Scientist: The target is a pyridoxamine 5'-phosphate oxidase N-terminal domain-containing protein from Actinomycetes. Its site combines a largely basic patch with a tryptophan-rich surface.

The target sequence is: MAGLPQSSTYVSLTTFRRTGEAVPTPVWAAPDGDRLVVWTRADSGKVKRLRHTARVTVAPCDVRGRTTDEPVEATAVLLEPHEWRQARAALARRYGWQWRVSYASSKLWQRVTRPGIQRHAMIRVRPA

The starting 91-residue minibinder is: NEEELERLLLLRVLPQALFGAIIVIILGIRRAGGNPSEEERRSILRMAPEVFLPQAQFLYNDARDAVDAVQHGDSQDDDVEPLREILRRAQ

A model of the two together, with the target as the first chain:
């Protein structure tokens, strides 16, 4: 049984349309035990696709999403707000100040501007 | 066309990425007590692009996926009119 990637900077998270079409997107994915947590925009396609199916695949990738490894089957769920503290801690452990600045700047940017589409979601990915 | 879509999305996310870089500079100066040495100043200026480039890519990837959602299905949660306008301009 292959575990989820633990050390790559980027992970290609593949979610699926209702038609079954695979949609890979590169994400930051932080280990949290044997699982991964992902922070992404709430209006992203991956969030919408997860609302109708929890099936995903993951593979290590570069910043552009190019992958060298076989995808690993997994399941993903959207986290509830009370689960965010643990997820934020995992992201901070993995990505350090780069994530902390990205999170803080995103929150402050939303307060300073009226961008309309700045809300975020947290995804937990676990082995199949 | 696809090239115009990429350009418009990049222009939309760049101000936010620059804002992140400014935050790095401000935090670096505060960590130095408000008076960074020459070496500290160089380090701060080196770190700002190390935040900017990954953040710009992150914001762009998420924005692109949000546009994909608009193209393949309607969003019911948020006002996606800015994304629809970008799509219209890219046509």
């Amino acid at each position: 049984m292959a575990g989820l990637p633990q050390s790559s900077t980027y992970v290609s998270l593949t979610t699926f349309r209702r038609t079954g079409e695979a949609v890979p997107t590169p994400v930051w994915a932080a280990p949290d035990g044997d699982r991964l947590v992902v922070w992404t925009r709430a209006d992203s396609g991956k969030v919408k696709r997860l609302r109708h199916t929890a099936r995903v695949t993951v593979a290590p990738c570069d910043v552009r999403g190019r992958t060298t490894d076989e995808p690993v089957e997994a399941t993903a769920v959207l986290l509830e707000p009370h689960e965010w503290r643990q997820a934020r801690a995992a992201l901070a452990r993995r990505y350090g100040w780069q994530w902390r600045v990205s999170y803080a700047s995103s929150k402050l940017w939303q307060r300073v501007t009226r961008p309309g589409i700045q809300r975020h979601a947290m995804i937990r990915v676990r082995p199949a | 066309n696809e090239e115009e879509l990429e350009r418009l999305l990049l222009l939309r996310v760049l101000p936010q990425a620059l804002f992140g870089a400014i935050i790095v500079i401000i935090l670096g100066i505060r960590r130095a007590g408000g008076n960074p040495s020459e070496e500290e100043r160089r380090s701060i200026l080196r770190m700002a692009p190390e935040v900017f480039l990954p953040q710009a890519q992150f914001l762009y990837n998420d924005a692109r996926d949000a546009v994909d959602a608009v193209q393949h299905g309607d969003s019911q949660d948020d006002d996606v009119e800015p994304l629809r306008e970008i799509l219209r301009r890219a046509q």

Colleague: Every structure and binding outcome we discuss is computed rather than measured. Each step modifies the parent, meaning the best design so far.

Scientist: Binder D65 forms salt bridges with target K46 and R49 and hydrogen bonds with the backbone of G45 and K46. Is binding preserved in D65R?

Colleague: No, predicted binding is greatly reduced, and no reliable pose emerges. Arginine probably clashes with the positive charges that suit aspartate.

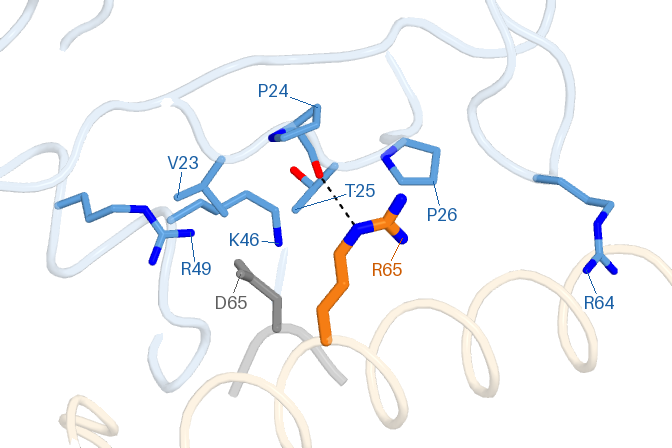
D65R near target T25, K46 and R49, with the old side chain gray, the new one orange and target residues blue. In every panel, a dashed line is a polar contact in that particular model; only those that persist from model to model count as bonds in the text.

Scientist: Binder P15 rests against target W109. Is P15V beneficial, detrimental or neutral?

Colleague: Detrimental, as modelled. Valine still meets W109, but amid other contact changes, binder D65 loses its backbone-to-backbone bond with target G45. Proline may seat the first helix better.

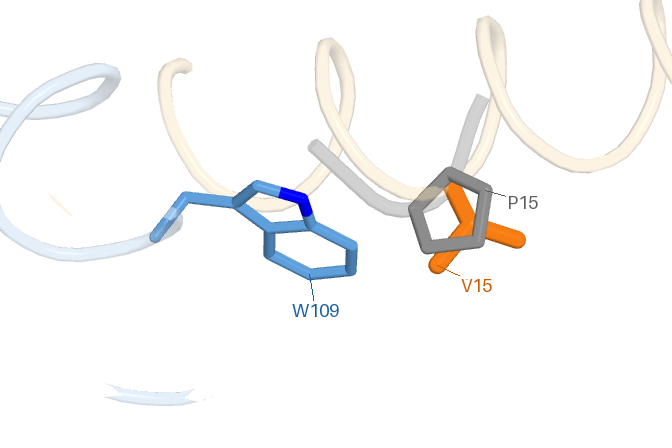
P15V beside target W109.

Scientist: P15G replaces that same proline. Would dropping it mean missing a better binder?

Colleague: No, drop it; predicted binding declines. Glycine hardly reaches target W109, presumably because it has no side chain to cover the ring.

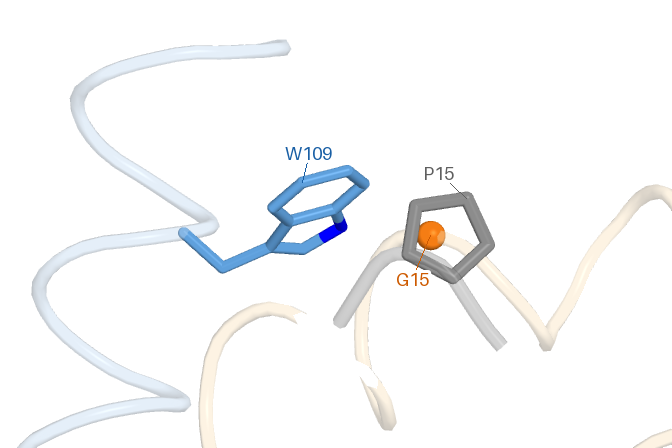
P15G beside target W109.

Scientist: Binder Q55, in the second helix, touches target S102 and hydrogen-bonds to S105. Does Q55F preserve binding?

Colleague: Predicted binding is preserved and improved, making this the parent. Phenylalanine keeps the S102 contact without the hydrogen bond, and binder V24 gains target W97. A nonpolar group may suit this surface better.

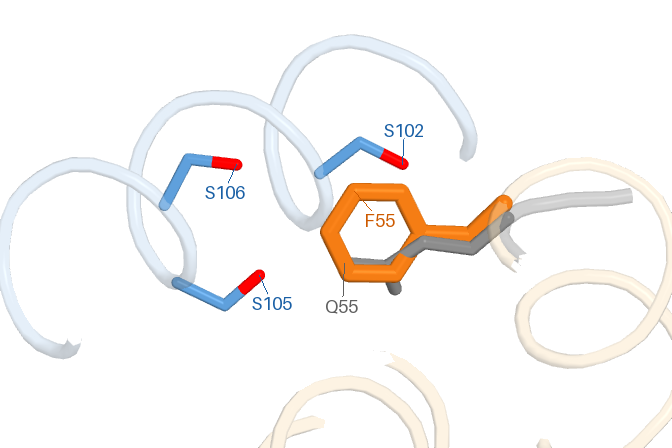
Q55F with target S102, S105 and S106.

Scientist: Back at the binder proline facing target W109, how would you label P15A?

Colleague: Detrimental in the predictions. Alanine only grazes W109, the pose shifts, and binder V24 loses target W97 and V101. Proline's ring shape seems to matter.

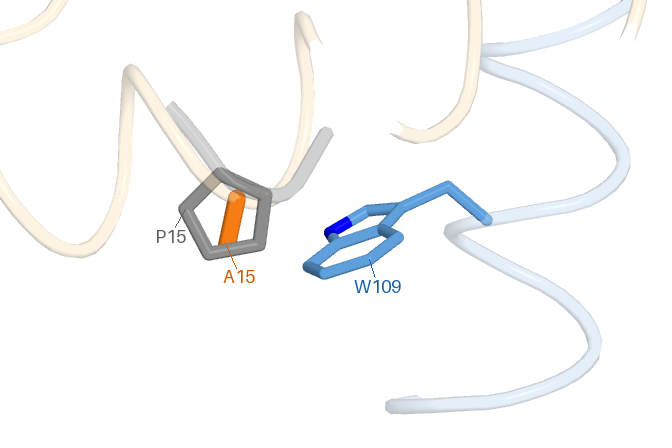
P15A beside target W109.

Scientist: Binder D78, in the third helix, has no consistent target contact. Would skipping D78G forfeit an improvement?

Colleague: No, it is expected to bind about the same. Glycine finds no partner either, and the parent stays.

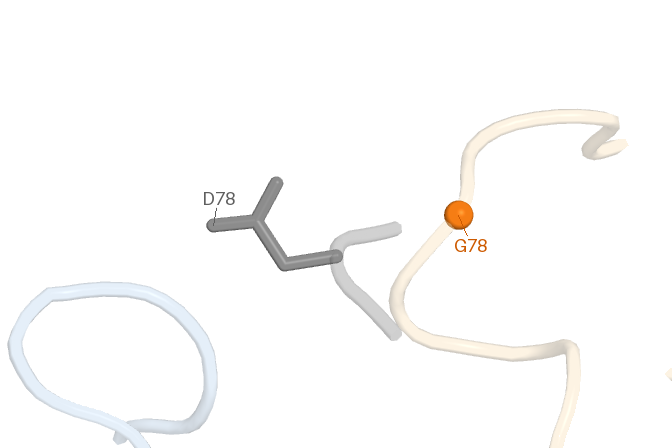
D78G, with the old binder overlaid on the new pose and no target residue close enough to draw.

Scientist: Neighboring binder D79 also lacks a lasting contact. Does binding survive D79E?

Colleague: Yes, it's essentially preserved in the model. Glutamate reaches target I117 and binder Q16 hydrogen-bonds to target W109, but these apparently add little. D79 stays.

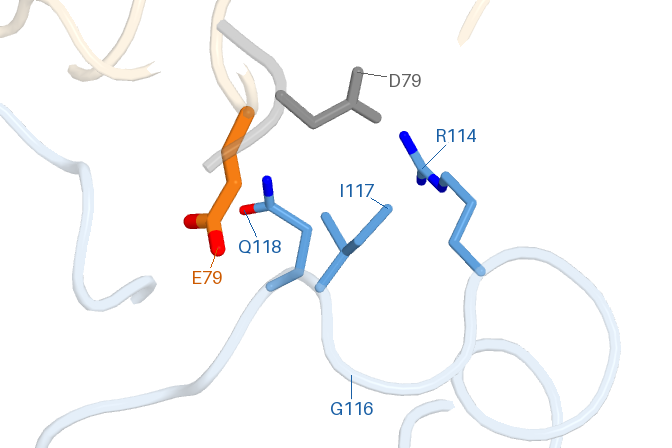
D79E near target R114, I117 and Q118.

Scientist: Binder N61 touches target P26, while binder D65 pairs with target K46 and R49. Which label fits N61Q+D65Q?

Colleague: Strongly detrimental, by prediction, with no dependable bound arrangement. Losing the charge at 65 is a plausible cause, though the two replacements can't be separated.

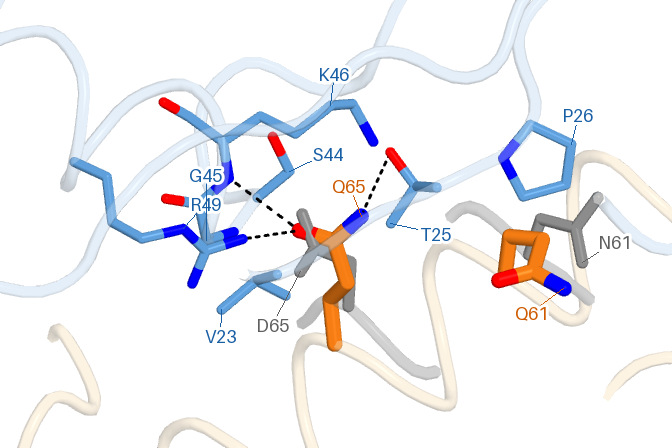
N61Q+D65Q near target P26, K46 and R49.

Scientist: Binder D62 hydrogen-bonds to target T40 and the R41 backbone and, like binder D65, pairs with target K46. Would I miss a better binder by dropping D62L+D65N?

Colleague: No, drop it; computed binding falls steeply. The binder can't be placed with confidence. Removing both carboxylates probably leaves the basic patch poorly matched.

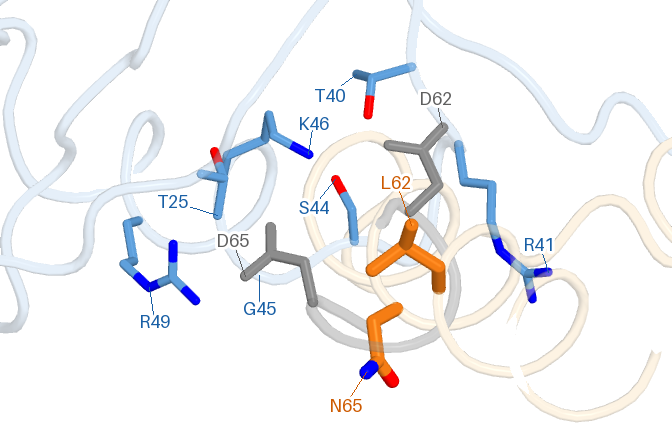
D62L+D65N overlaid on the earlier pose, near target T40, K46 and R49.

Scientist: Binder E50 makes a backbone hydrogen bond to target Q98. Is binding retained with E50L?

Colleague: Yes, essentially, in the predictions. The bond persists, as backbone bonds can, and leucine adds contact with target W97 to no clear benefit. The parent stands.

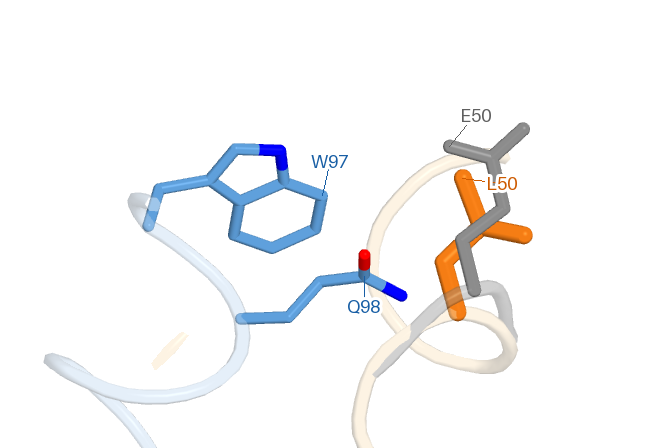
E50L with target W97 and Q98.

Scientist: Binder L83, in the third helix, only brushes target R41 and D43. Is L83Y beneficial, detrimental or neutral?

Colleague: Beneficial, as computed, and it becomes the parent. Tyrosine lies against D43 and hydrogen-bonds to it. Its reach and hydroxyl likely suit this polar edge, although packing around binder F58 also rearranges.

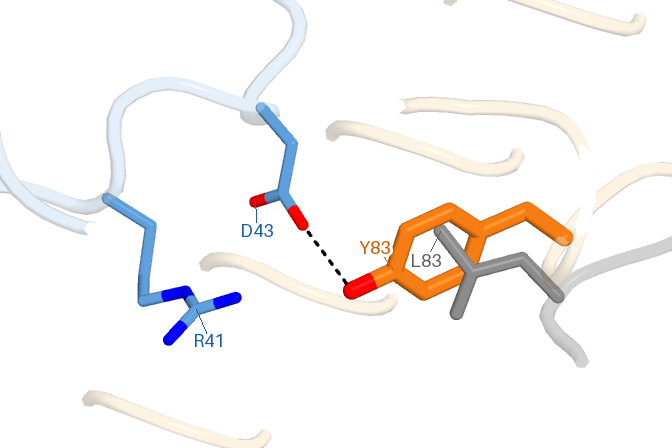
L83Y with target R41 and D43.

Scientist: Binder Q16 leans on target W109, and binder D62 still engages target T40, R41 and K46. I'm tempted to drop Q16E+D62N. Would I miss something better?

Colleague: Yes, keep it; it's predicted to bind better and is the new parent. Binder E16 retains target W109, adding a salt bridge to R41 and a hydrogen bond to S106. Binder N62 keeps target T40, loses the R41 backbone bond and trades the K46 salt bridge for a hydrogen bond. The new charge pair may help, but neither replacement is tested alone.

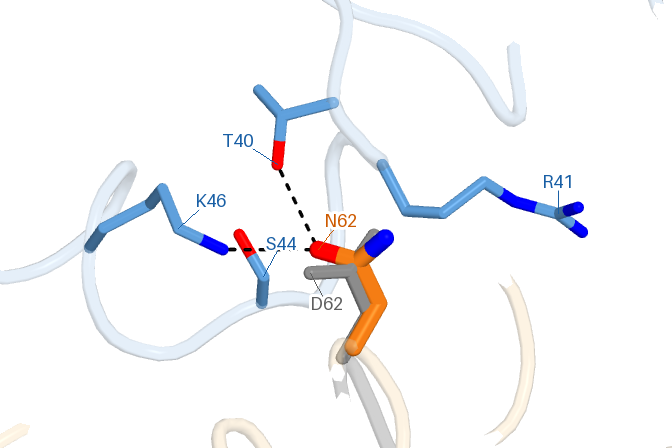
D62N with target T40, R41, S44 and K46.

Scientist: Binder G20 scarcely meets target V101 and S105, while binder H72 touches and hydrogen-bonds to target R17. Does G20R+H72L preserve binding?

Colleague: No, predicted binding drops sharply, leaving no trustworthy pose. Arginine may crowd the target helix, and leucine can't make histidine's hydrogen bond. Either or both could be responsible.

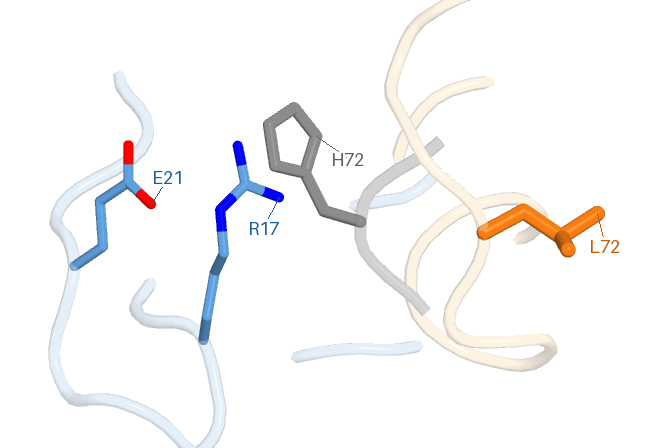
H72L overlaid on the earlier pose, near target R17 and E21.

Scientist: Binder D74, in a loop, forms salt bridges with target R17 and R49. What's the label for D74E?

Colleague: Neutral in the model, so D74 stays. Glutamate keeps both bridges, suggesting that either length works, although binder H72 loses its hydrogen bond to target R17.

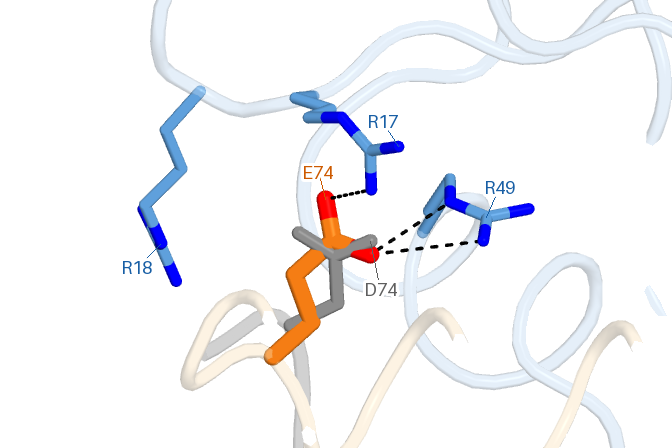
D74E with target R17, R18 and R49.

Scientist: Binder L45, in the second helix, makes no regular target contact. Would omitting L45I cost us a better binder?

Colleague: No, expected binding is about the same. Isoleucine is chemically similar and likewise stays off the interface. We keep L45.

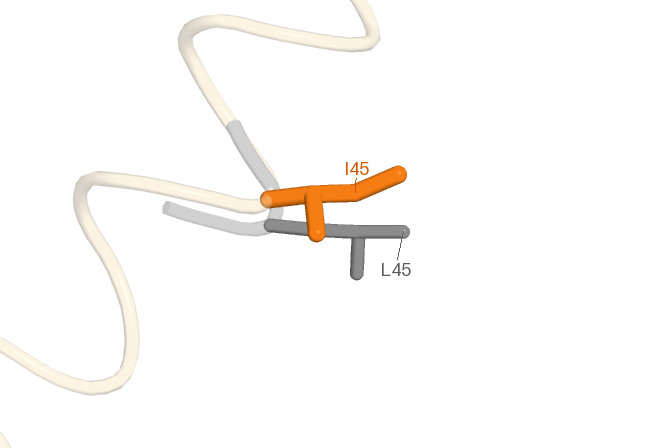
L45I, with no target residue close enough to draw.

Scientist: Binder E50 now touches target W97 besides bonding to Q98. Is binding preserved in E50N?

Colleague: Yes, predicted binding is essentially unchanged, as is the parent. Asparagine keeps the backbone bond and loses W97, so that packing seems dispensable.

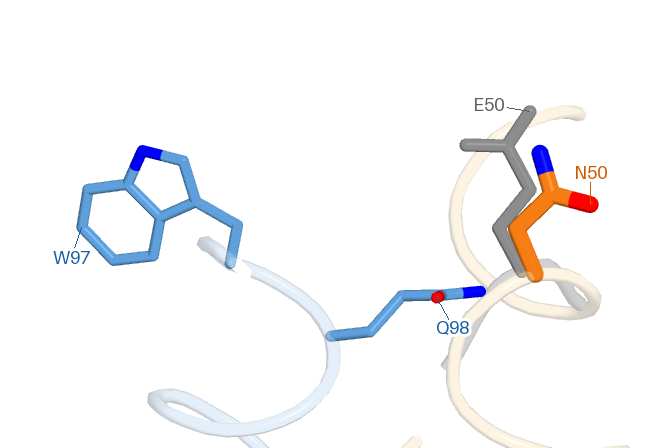
E50N with target W97 and Q98.

Scientist: Choose a label for H72R, which replaces the binder histidine bonded to target R17.

Colleague: Neutral, by prediction, so H72 remains. Arginine forms a salt bridge with target E21 but sits against the like-charged R17. Attraction and repulsion may cancel.

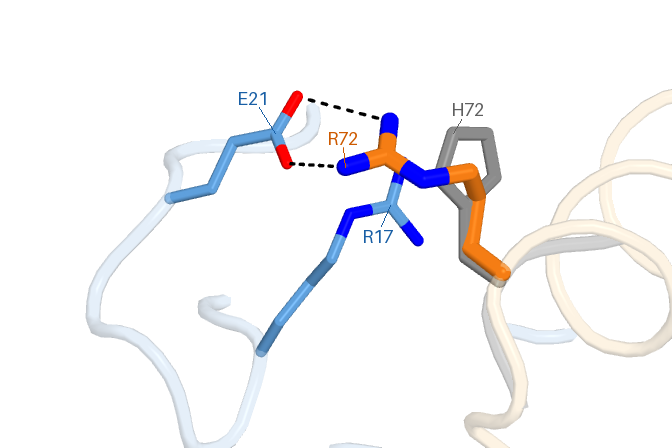
H72R with target R17 and E21.

Scientist: Binder A69 just skims target G45 and R49. If I drop A69V, do I miss a gain?

Colleague: No, modelled binding is similar, so A69 stays. Valine nestles against target G45 and K48, but binder D74 loses its bridge to target R49, perhaps offsetting that.

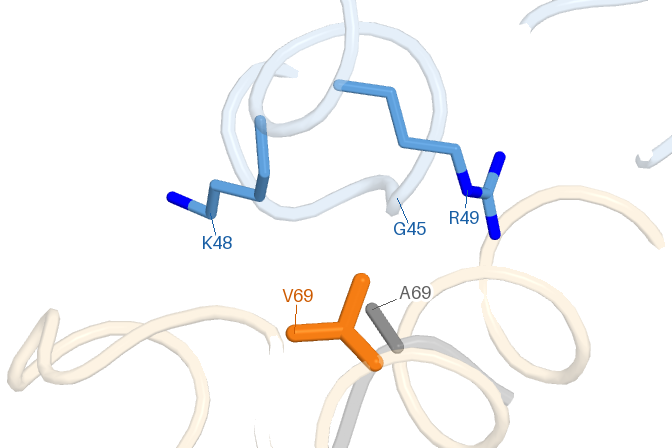
A69V with target G45, K48 and R49.

Scientist: Binder F55 now sits against target W39, S102 and S106. Does binding hold with F55I?

Colleague: Yes, it essentially holds in the predictions, though F55 remains in the parent. Isoleucine retains only S102, suggesting that nonpolar character matters more than an aromatic ring.

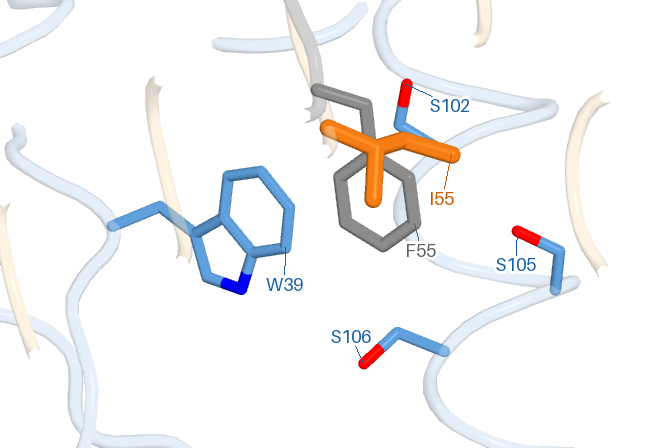
F55I with target W39, S102, S105 and S106.

Scientist: Which design ranks highest overall?

Colleague: The one carrying Q16E+Q55F+D62N+L83Y, predicted to bind far better than the start. Its sequence is: NEEELERLLLLRVLPEALFGAIIVIILGIRRAGGNPSEEERRSILRMAPEVFLPFAQFLYNNARDAVDAVQHGDSQDDDVEPYREILRRAQ

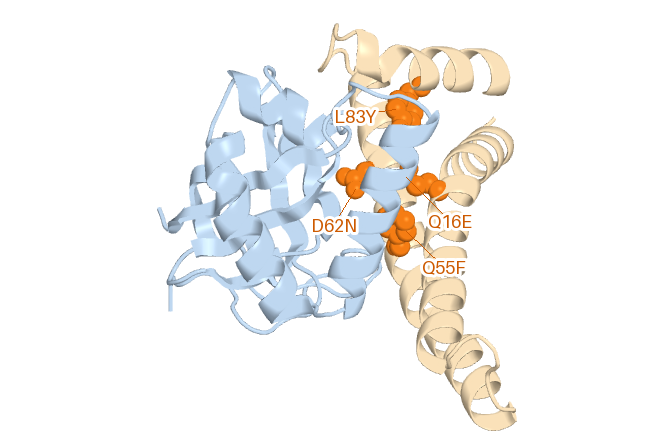
The final complex, with the target pale blue, the binder pale orange and side chains that differ from the start as orange spheres.

Scientist: So what does this target want from a binder?

Colleague: The predictions favor acidic side chains facing the basic patch, most clearly binder D65 against target K46, R49 and the nearby backbone. Binder D68 and D74 add bridges to target R17 and R49. Binder E16 and N62 are favored as a pair, so position 62 needn't be charged in that setting, and tyrosine at 83 supplies a hydrogen bond to target D43.

On the tryptophan-rich surface, they favor binder proline at 15 against target W109 and a sizable nonpolar residue at binder position 55, with binder F19 and F58 providing further packing. Binder positions 45, 50, 69, 72, 74, 78 and 79 tolerate the single replacements tried.

They argue against valine, alanine or glycine at binder position 15, against G20R+H72L, and against replacing binder D65: every variant lacking that aspartate is predicted to bind far worse.